# Design review: an antibody Fv against a DUF2513 protein

The target is a DUF2513 domain-containing protein from Phascolarctobacterium.

Target sequence: MRINYDLVRKILISVADSDIHQDISNYNICIGEDTDVVGWHIGKLIEAGYLKGINSSTKTEPYDYICVELTYSGEQFLNKIENNQLWAKIKKYLGDNSVSITFKAIELTYNILR

Starting Fv, numbered sequentially along each chain: VH: QVQLQQSGADLVRPGASVKLSCTASGFTVAKYLIHWVKQRPEQGLEWIGRILARFGDIKYAPKFQDKATLTADTSSNTAYLQLSSLTSEDTAVYYCGRGPHIDSWGQGTTLTVSS VL: DIVMTQSQKLMSTSVGDRVSITCKASQIVKRNLAWYQQKPGQSPKPLIYLASFRNTGVPDRFTGSGSGTDFTLTINNVQSDDLADYFCLQVYKLPPTFGAGTKLELK

Modelled complex:
Amino acid sequence: MRINYDLVRKILISVADSDIHQDISNYNICIGEDTDVVGWHIGKLIEAGYLKGINSSTKTEPYDYICVELTYSGEQFLNKIENNQLWAKIKKYLGDNSVSITFKAIELTYNILR
Amino acid sequence: QVQLQQSGADLVRPGASVKLSCTASGFTVAKYLIHWVKQRPEQGLEWIGRILARFGDIKYAPKFQDKATLTADTSSNTAYLQLSSLTSEDTAVYYCGRGPHIDSWGQGTTLTVSS
Amino acid sequence: DIVMTQSQKLMSTSVGDRVSITCKASQIVKRNLAWYQQKPGQSPKPLIYLASFRNTGVPDRFTGSGSGTDFTLTINNVQSDDLADYFCLQVYKLPPTFGAGTKLELK
Repeated sequence: MRINYDLVRKILISVADSDIHQDISNYNICIGEDTDVVGWHIGKLIEAGYLKGINSSTKTEPYDYICVELTYSGEQFLNKIENNQLWAKIKKYLGDNSVSITFKAIELTYNILR
Repeated sequence: QVQLQQSGADLVRPGASVKLSCTASGFTVAKYLIHWVKQRPEQGLEWIGRILARFGDIKYAPKFQDKATLTADTSSNTAYLQLSSLTSEDTAVYYCGRGPHIDSWGQGTTLTVSS
Repeated sequence: DIVMTQSQKLMSTSVGDRVSITCKASQIVKRNLAWYQQKPGQSPKPLIYLASFRNTGVPDRFTGSGSGTDFTLTINNVQSDDLADYFCLQVYKLPPTFGAGTKLELK
């Protein structure tokens, strides 16, 4: 499975916009996606330092995360991709130049296009 | 294919209880928020509550706390809404729905409470 | 409870028109807003989630916009198949609450 950066953006938006009193998990954010796929992406975002959370995974449920929160670095990254028009331009720029989408490529492209 | 199949229409007398079912296919019911919603023509849509069965996490709207009971049976992949002390005000269509923004709806169950 | 107000109960339009349906929250809900289409005798059909993201299979002539308290569902190039009720749902605070709906009819 490869990282879906449109889903990354939706996850970060949903976490940022959640009620401060709500415990956030891969089960109660994002619509229309498999909860295991959402959980896998939360794991990747934790590895990247954009989220923090508690790994609640088990042998039979390997992609469970609870107490999910946006880190300061995650907030900074979200600020770069949150705008719909700019996000579309970032993706188009990467596609037009045949650059593989990555967290670093997104940040470099943001600096070019902003 | 994600689908929610609800139990058939029911006609009941005032004071009785009823248990409505919502069976999932294409996903595991215990791993998703399952919402229950009441629809009446004059009052619109009202959220009853939701259950996340994996963690035993159940929430009710205040007006339904003494009316509704939400359960799920993981072995049958089915969520349930039990309504007690039925009155004519409980005559409605009842929907189950999946996920925080409800991205899939059951077909609805018509409940008629009549003497 | 957060009250969701759809000020227009009924809107008349013609095929090919652009229609905007509004939903106003009594408190800030950020982007925690969904839109639904419902036809008589049917369950609701999901259109939009997180204020602006289309559900799978929804044509791109349906667009959602807004954040905070003021939200808009825009239908471009209205088709005869778009005759339905449209309503919003906030999922920011418990209890989640629905708008009363806007019925769209064709002239």

All structures here are computed, and the binding outcomes are predictions drawn from them, not measurements.

## 1. Heavy-chain 100, light-chain 32

Heavy-chain p.Pro100Leu replaces a CDR-H3 proline resting on target Ile29 and Cys30. Light-chain p.Asn32Ser replaces a CDR-L1 residue hydrogen-bonded to the target's Asp17 backbone.

This mutant is predicted to bind less tightly than the starting design, which stays. It cannot be placed reliably on the target, so contacts offer no explanation.

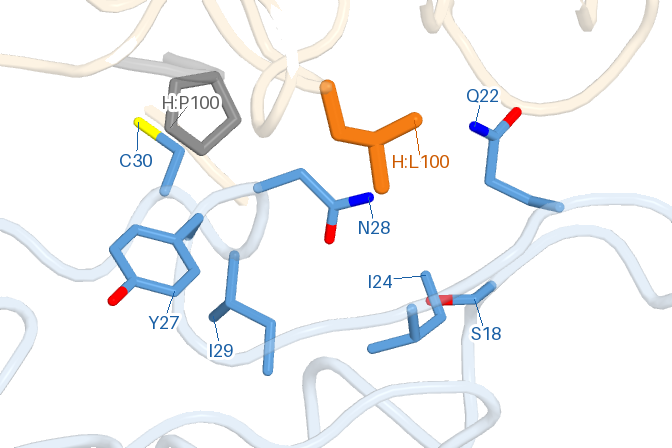
Heavy-chain p.Pro100Leu near target Asn28, Ile29 and Cys30, with the old side chain gray, the new one orange and target residues blue. Only one of the repeated predictions is pictured each time, with dashes for its possible hydrogen bonds; the text counts only contacts that most of the models share.

## 2. Heavy-chain 30 and 100

Heavy-chain p.Ala30Arg alters a CDR-H1 residue with no lasting target contact, while heavy-chain p.Pro100Gln replaces the proline on target Ile29 and Cys30.

Introduced together, they produce a predicted gain in binding, and both are kept. Arg30 forms a salt bridge with target Glu61, and Gln100 lies against target Asn28, although heavy-chain Arg54 loses its hydrogen bond to target Tyr27. The added charge pair plausibly helps, but neither change is tested alone.

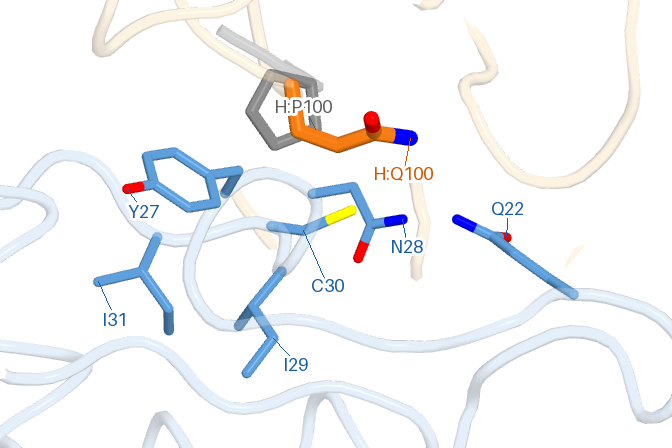
Heavy-chain p.Pro100Gln near target Asn28, Ile29 and Cys30.

## 3. Heavy-chain 55, light-chain 31

Heavy-chain p.Phe55Lys replaces a CDR-H2 ring lying on target Tyr27. Light-chain p.Arg31His replaces an arginine that touches target Ile13 and forms salt bridges with Asp17 and Glu82.

The predicted effect is much stronger binding, and both changes carry forward. Lys55 still touches target Tyr27, adding a hydrogen bond to Ser56 and a salt bridge to Asp64. His31 hydrogen-bonds to target Asp17, while heavy-chain Lys31 loses target Glu61. Lysine may suit this patch because its hydrocarbon stem covers the ring while its charged tip reaches an acid.

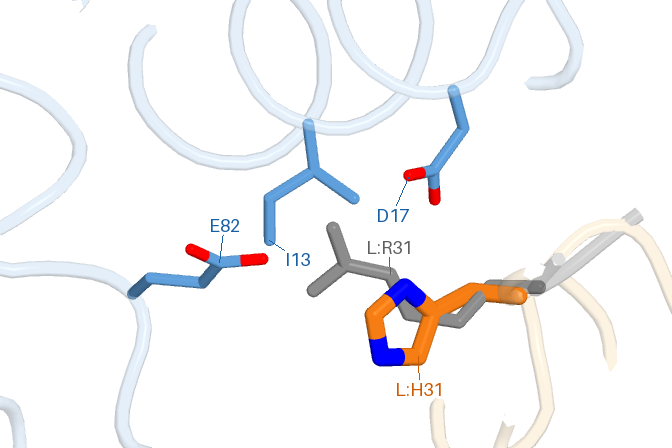
Light-chain p.Arg31His with target Ile13, Asp17 and Glu82.

## 4. Heavy-chain 52, light-chain 92

Heavy-chain p.Leu52Ile alters a contact with target Tyr27, and light-chain p.Tyr92Leu removes a CDR-L3 ring from target Asp19.

The mutant is expected to bind far less avidly than the best design so far and is dropped. No dependable binding arrangement emerges, leaving isoleucine's earlier branching and the missing ring as guesses at the cause.

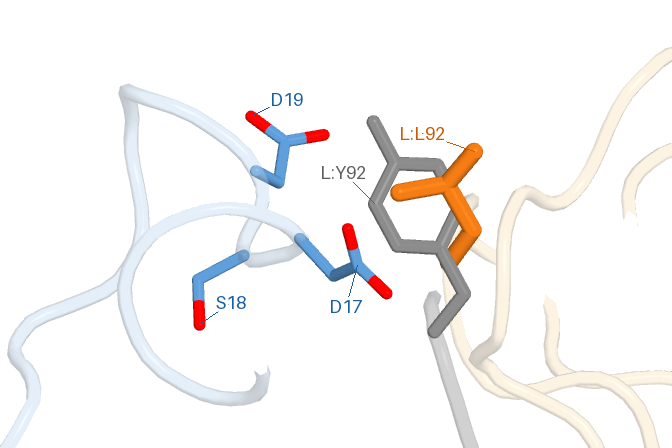
Light-chain p.Tyr92Leu beside target Asp17, Ser18 and Asp19.

## 5. Light-chain 49 and 92

Light-chain p.Tyr49Phe alters a framework residue that hydrogen-bonds to target Lys10 and touches Ile31. Light-chain p.Tyr92Met replaces the ring on target Asp19.

What follows is a predicted impairment of binding, so neither stays. Phe49 touches both target residues but lacks the hydroxyl for the bond. Met92 only grazes the target, and heavy-chain Lys55 loses its bond to target Ser56. Any of these losses could contribute.

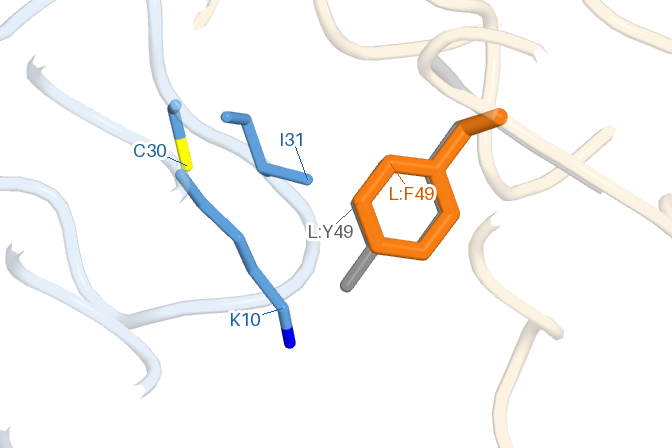
Light-chain p.Tyr49Phe with target Lys10, Cys30 and Ile31.

## 6. Heavy-chain 33

Heavy-chain p.Leu33Met alters a CDR-H1 residue sitting against target Asn28.

Predicted recognition of the target is poorer, and leucine stays. Met33 touches the same residue, so contacts do not explain the loss. Leucine's compact, branched shape may simply fit better.

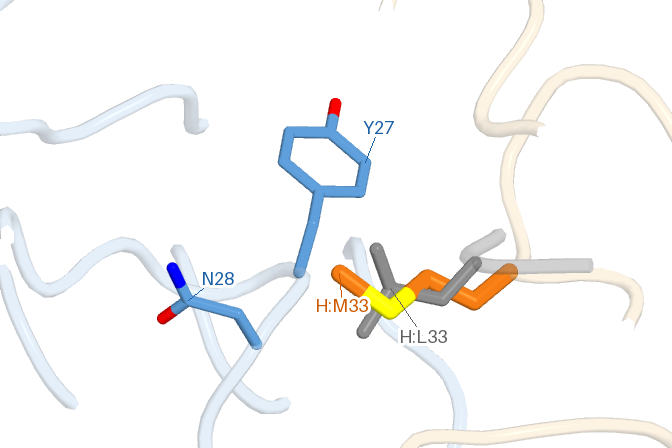
Heavy-chain p.Leu33Met beside target Tyr27 and Asn28.

## 7. Position 31 of both chains

Heavy-chain p.Lys31Asn replaces a lysine with a salt bridge to target Asp36 and a backbone hydrogen bond to Thr35. Light-chain p.His31Tyr replaces the histidine bonded to target Asp17.

This mutant is predicted to bind far less tightly than the best design so far and is set aside. Asn31 merely rests on target Tyr27. Tyr31 spreads across target Ile13, Asp17 and Glu82, but bonds to Asp17 only through its own backbone. The extra packing apparently cannot replace the lost polar contacts.

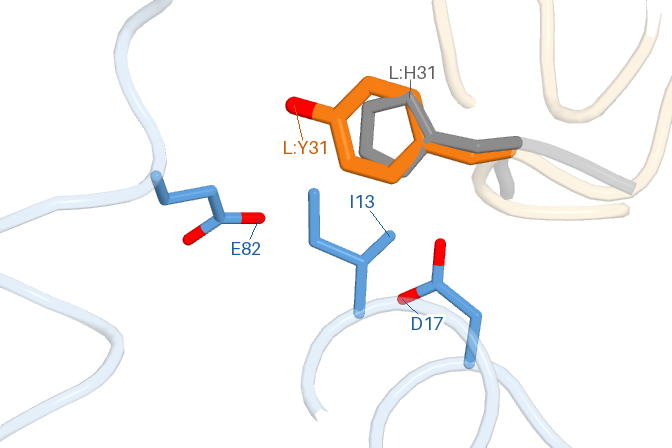
Light-chain p.His31Tyr with target Ile13, Asp17 and Glu82.

## 8. Heavy-chain 54, light-chain 30

Heavy-chain p.Arg54Lys alters a residue that touches target Tyr27 and pairs with Glu61 and Asp64. Light-chain p.Lys30Arg alters one lying against target Asp17.

In the best design so far, these changes produce a modelled gain in binding, and both are adopted. Lys54 retains the salt bridges and hydrogen-bonds to target Tyr27, while Arg30 bonds to the target's Ser18 backbone. Heavy-chain Lys55 loses target Ser56. Both swaps preserve charge, so the benefit probably lies in geometry.

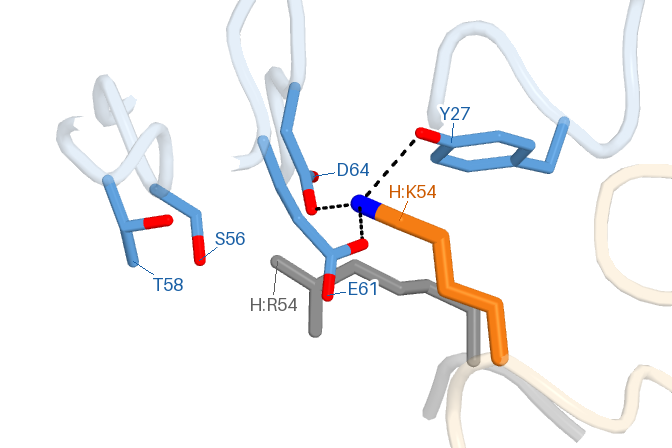
Heavy-chain p.Arg54Lys among target Tyr27, Ser56, Glu61 and Asp64.

## 9. Heavy-chain 30, light-chain 32

Heavy-chain p.Arg30Glu reverses the charge paired with target Glu61. Light-chain p.Asn32His replaces the amide bonded to the target's Asp17 backbone.

The expected effect is much weaker binding, and neither is kept. His32 preserves that bond and reaches target Ser14, but Glu30 has no stable contact. Heavy-chain Lys31 picks up target Glu61 and loses Thr35, while heavy-chain Lys54 loses target Asp64. Repulsion between acids is plausible, though the bulkier histidine may also cost.

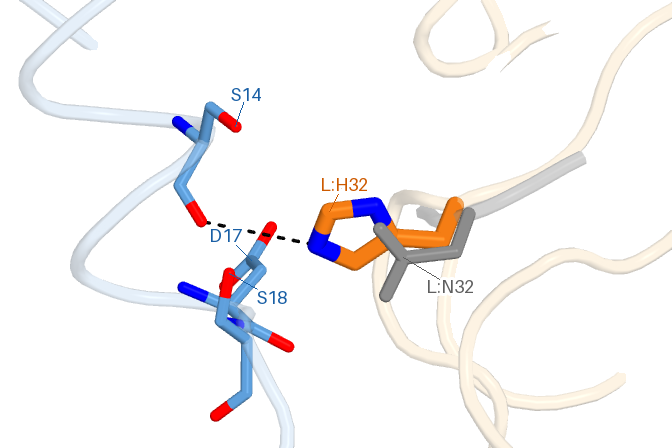
Light-chain p.Asn32His near target Ser14, Asp17 and Ser18.

## 10. Light-chain 49 and 92

Light-chain p.Tyr49His replaces the tyrosine on target Lys10 and Ile31, and light-chain p.Tyr92Phe alters the ring on target Ser18 and Asp19.

The mutant is expected to bind about as well as the best design so far, which stands. All these contacts survive, including the hydrogen bond to target Lys10. Compared with mutant 5, this suggests that position 49 needs a hydrogen-bonding group, position 92 needs a ring, or both.

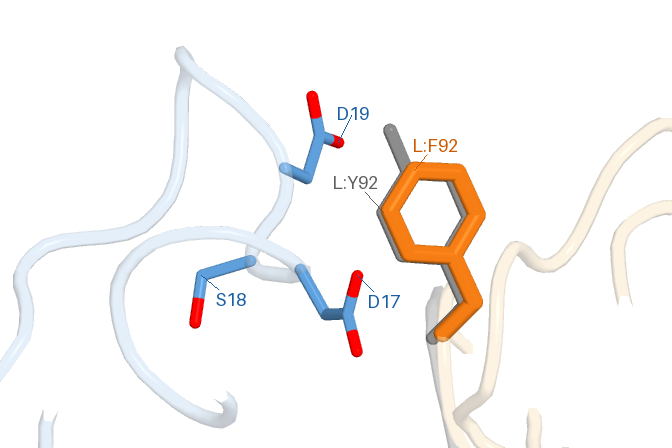
Light-chain p.Tyr92Phe beside target Asp17, Ser18 and Asp19.

## 11. Heavy-chain 30 and 31

Heavy-chain p.Arg30Asn and p.Lys31Ser neutralize the partners of target Glu61 and Asp36, respectively.

What follows is an expected impairment of binding, and both are discarded. Asn30 makes no persistent contact, Ser31 only brushes target Tyr27 and Thr35, and heavy-chain Lys54 loses target Asp64. Short, neutral side chains seem poorly matched to this acidic surface.

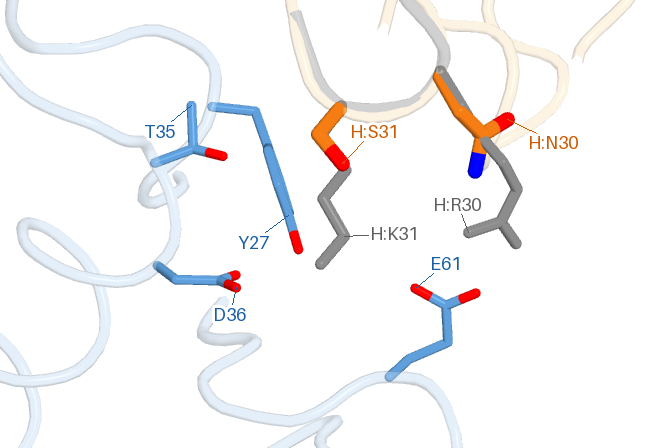
Heavy-chain p.Arg30Asn and p.Lys31Ser with target Tyr27, Thr35, Asp36 and Glu61.

## 12. Heavy-chain 52, light-chain 30

Heavy-chain p.Leu52Met alters the contact with target Tyr27. Light-chain p.Arg30Asn replaces the arginine touching target Asp17 and bonded to the Ser18 backbone.

Predicted recognition is intact but no better, so the design stays as it is. Met52 still covers target Tyr27, and Asn30 touches target Asp17 and bonds to its backbone. Positive charge appears dispensable at light-chain 30.

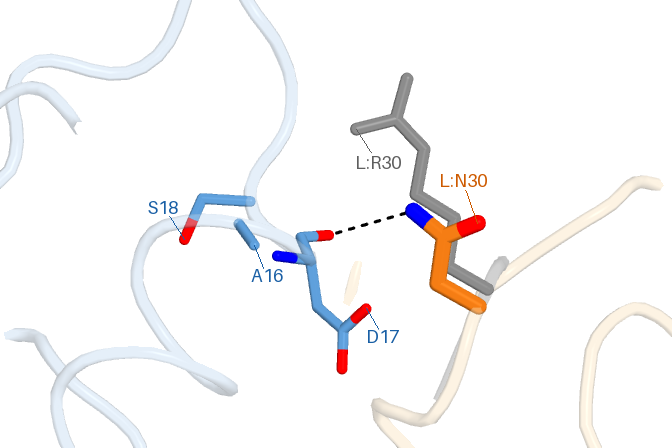
Light-chain p.Arg30Asn beside target Ala16, Asp17 and Ser18.

## 13. Heavy-chain 33, light-chain 32

Heavy-chain p.Leu33Phe enlarges the residue against target Asn28, and light-chain p.Asn32His replaces the partner of the target's Asp17 backbone.

This mutant is predicted to bind far less tightly than the best design so far and is dropped. Phe33 still touches target Asn28, but His32 now rests on target Asp17 without the hydrogen bond. Bonds to target Thr35 and Ser18 also disappear, suggesting that added bulk shifts the interface.

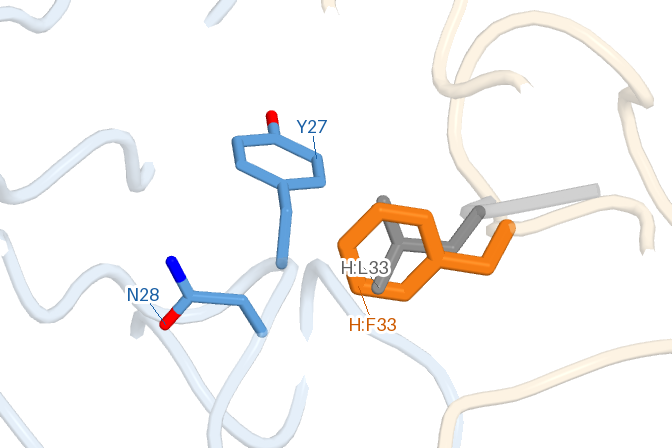
Heavy-chain p.Leu33Phe beside target Tyr27 and Asn28.

## 14. Heavy-chain 54 and 103

Heavy-chain p.Lys54Ser shortens the partner of target Tyr27, Glu61 and Asp64. Heavy-chain p.Asp103Asn alters a CDR-H3 residue hydrogen-bonded to the target's Gly32 backbone.

Introduced together, they produce a predicted loss in binding and are not retained. Both new residues only skim the target. Serine lacks lysine's reach and charge, and asparagine may accept the backbone bond less readily than aspartate.

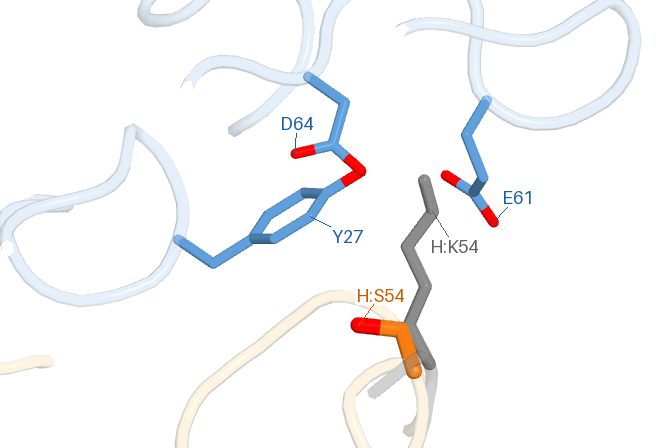
Heavy-chain p.Lys54Ser with target Tyr27, Glu61 and Asp64.

## 15. Heavy-chain 31 and 33

Heavy-chain p.Lys31Arg alters the contact with target Tyr27, Thr35 and Asp36, while heavy-chain p.Leu33Gly removes the side chain against target Asn28.

The predicted effect is much weaker binding, so neither carries forward. The modelled complex is too uncertain to show contacts. Glycine could leave a cavity and loosen the loop, but arginine may contribute too.

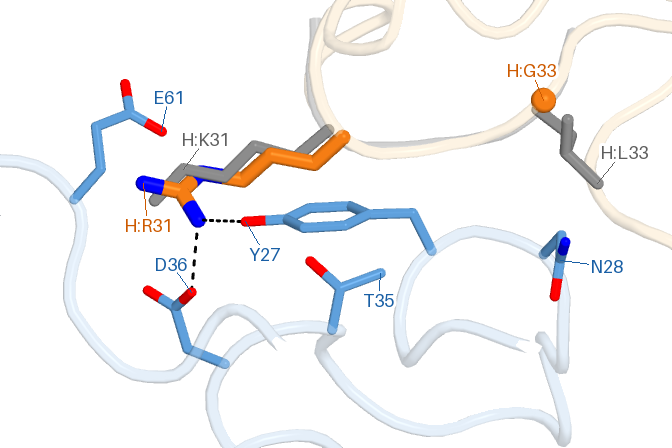
Heavy-chain p.Lys31Arg and p.Leu33Gly near target Tyr27, Asn28, Thr35 and Asp36.

## 16. Heavy-chain 32, light-chain 92

Heavy-chain p.Tyr32Trp enlarges the ring on target Cys30 and Thr35. Light-chain p.Tyr92Asn removes the ring on target Ser18 and Asp19.

The mutant is expected to bind less avidly than the best design so far, and both tyrosines stay. Trp32 trades target Cys30 for Glu33, while Asn92 makes only glancing contact. This fits a preference for an aromatic at 92, although the changes are not separated.

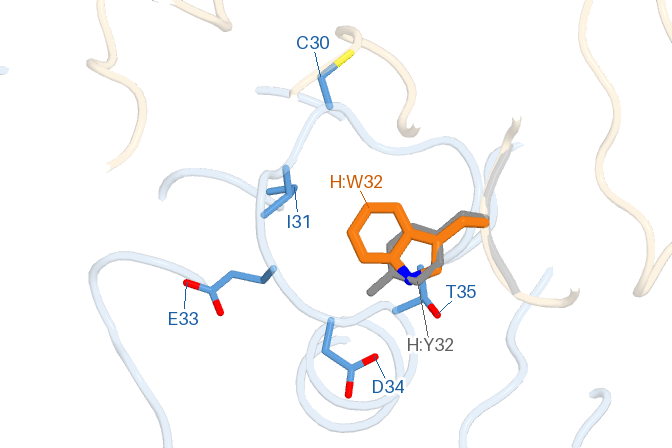
Heavy-chain p.Tyr32Trp near target Cys30, Glu33 and Thr35.

## 17. Light-chain 30

Light-chain p.Arg30Tyr replaces the arginine that touches target Asp17 and bonds to the Ser18 backbone.

What follows is a predicted enhancement of binding, and the change is kept. Tyr30 lies against target Asp17 without the Ser18 bond. Light-chain His31 gains contact with target Ile13 and a backbone bond to Asp17, and light-chain Tyr49 now presses against target Lys10. The ring may help by seating its neighbors more closely.

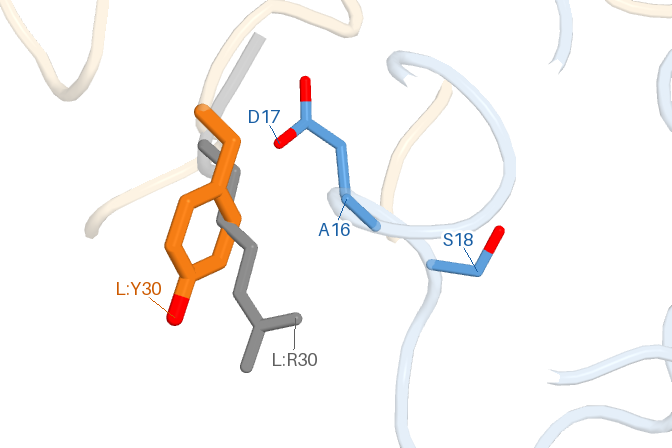
Light-chain p.Arg30Tyr beside target Ala16, Asp17 and Ser18.

## What the predictions favor

Mutant 17 is the best overall, with a confidently modelled interface and far stronger predicted binding than the start. It carries heavy-chain p.Ala30Arg, p.Arg54Lys, p.Phe55Lys and p.Pro100Gln, plus light-chain p.Lys30Tyr and p.Arg31His.

Final sequence: VH: QVQLQQSGADLVRPGASVKLSCTASGFTVRKYLIHWVKQRPEQGLEWIGRILAKKGDIKYAPKFQDKATLTADTSSNTAYLQLSSLTSEDTAVYYCGRGQHIDSWGQGTTLTVSS VL: DIVMTQSQKLMSTSVGDRVSITCKASQIVYHNLAWYQQKPGQSPKPLIYLASFRNTGVPDRFTGSGSGTDFTLTINNVQSDDLADYFCLQVYKLPPTFGAGTKLELK

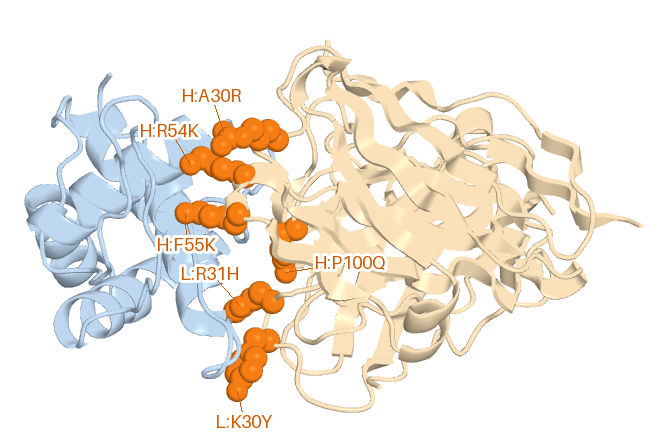
The final complex, with the target pale blue, the binder pale orange and side chains that differ from the start as orange spheres.

On the heavy chain, the predictions favor long, positive side chains facing the target's acids: Arg30 for Glu61, Lys31 for Asp36, Lys54 for Glu61 and Asp64, and Lys55 for Asp64. These lysines and Leu52 also surround target Tyr27. Heavy-chain Leu33 fits target Asn28, Tyr32 covers target Cys30 and Thr35, and Asp103 bonds to the target's Gly32 backbone.

On the light chain, they favor rings and hydrogen bonds. Tyr30, His31 and Asn32 gather around target Asp17. Position 49 suits tyrosine or histidine bonded to target Lys10, with Leu50 and Phe53 packing alongside. Position 92 suits an aromatic over target Ser18 and Asp19, and neighboring Lys93 pairs with that aspartate.

The predictions argue against short or acidic replacements for the heavy-chain basic residues, against replacing heavy-chain Leu33 or light-chain Asn32, and against losing the ring at light-chain 92. Only heavy-chain p.Leu33Met and light-chain p.Arg30Tyr are tested alone, so the other preferences are inferred from paired changes and modelled contacts.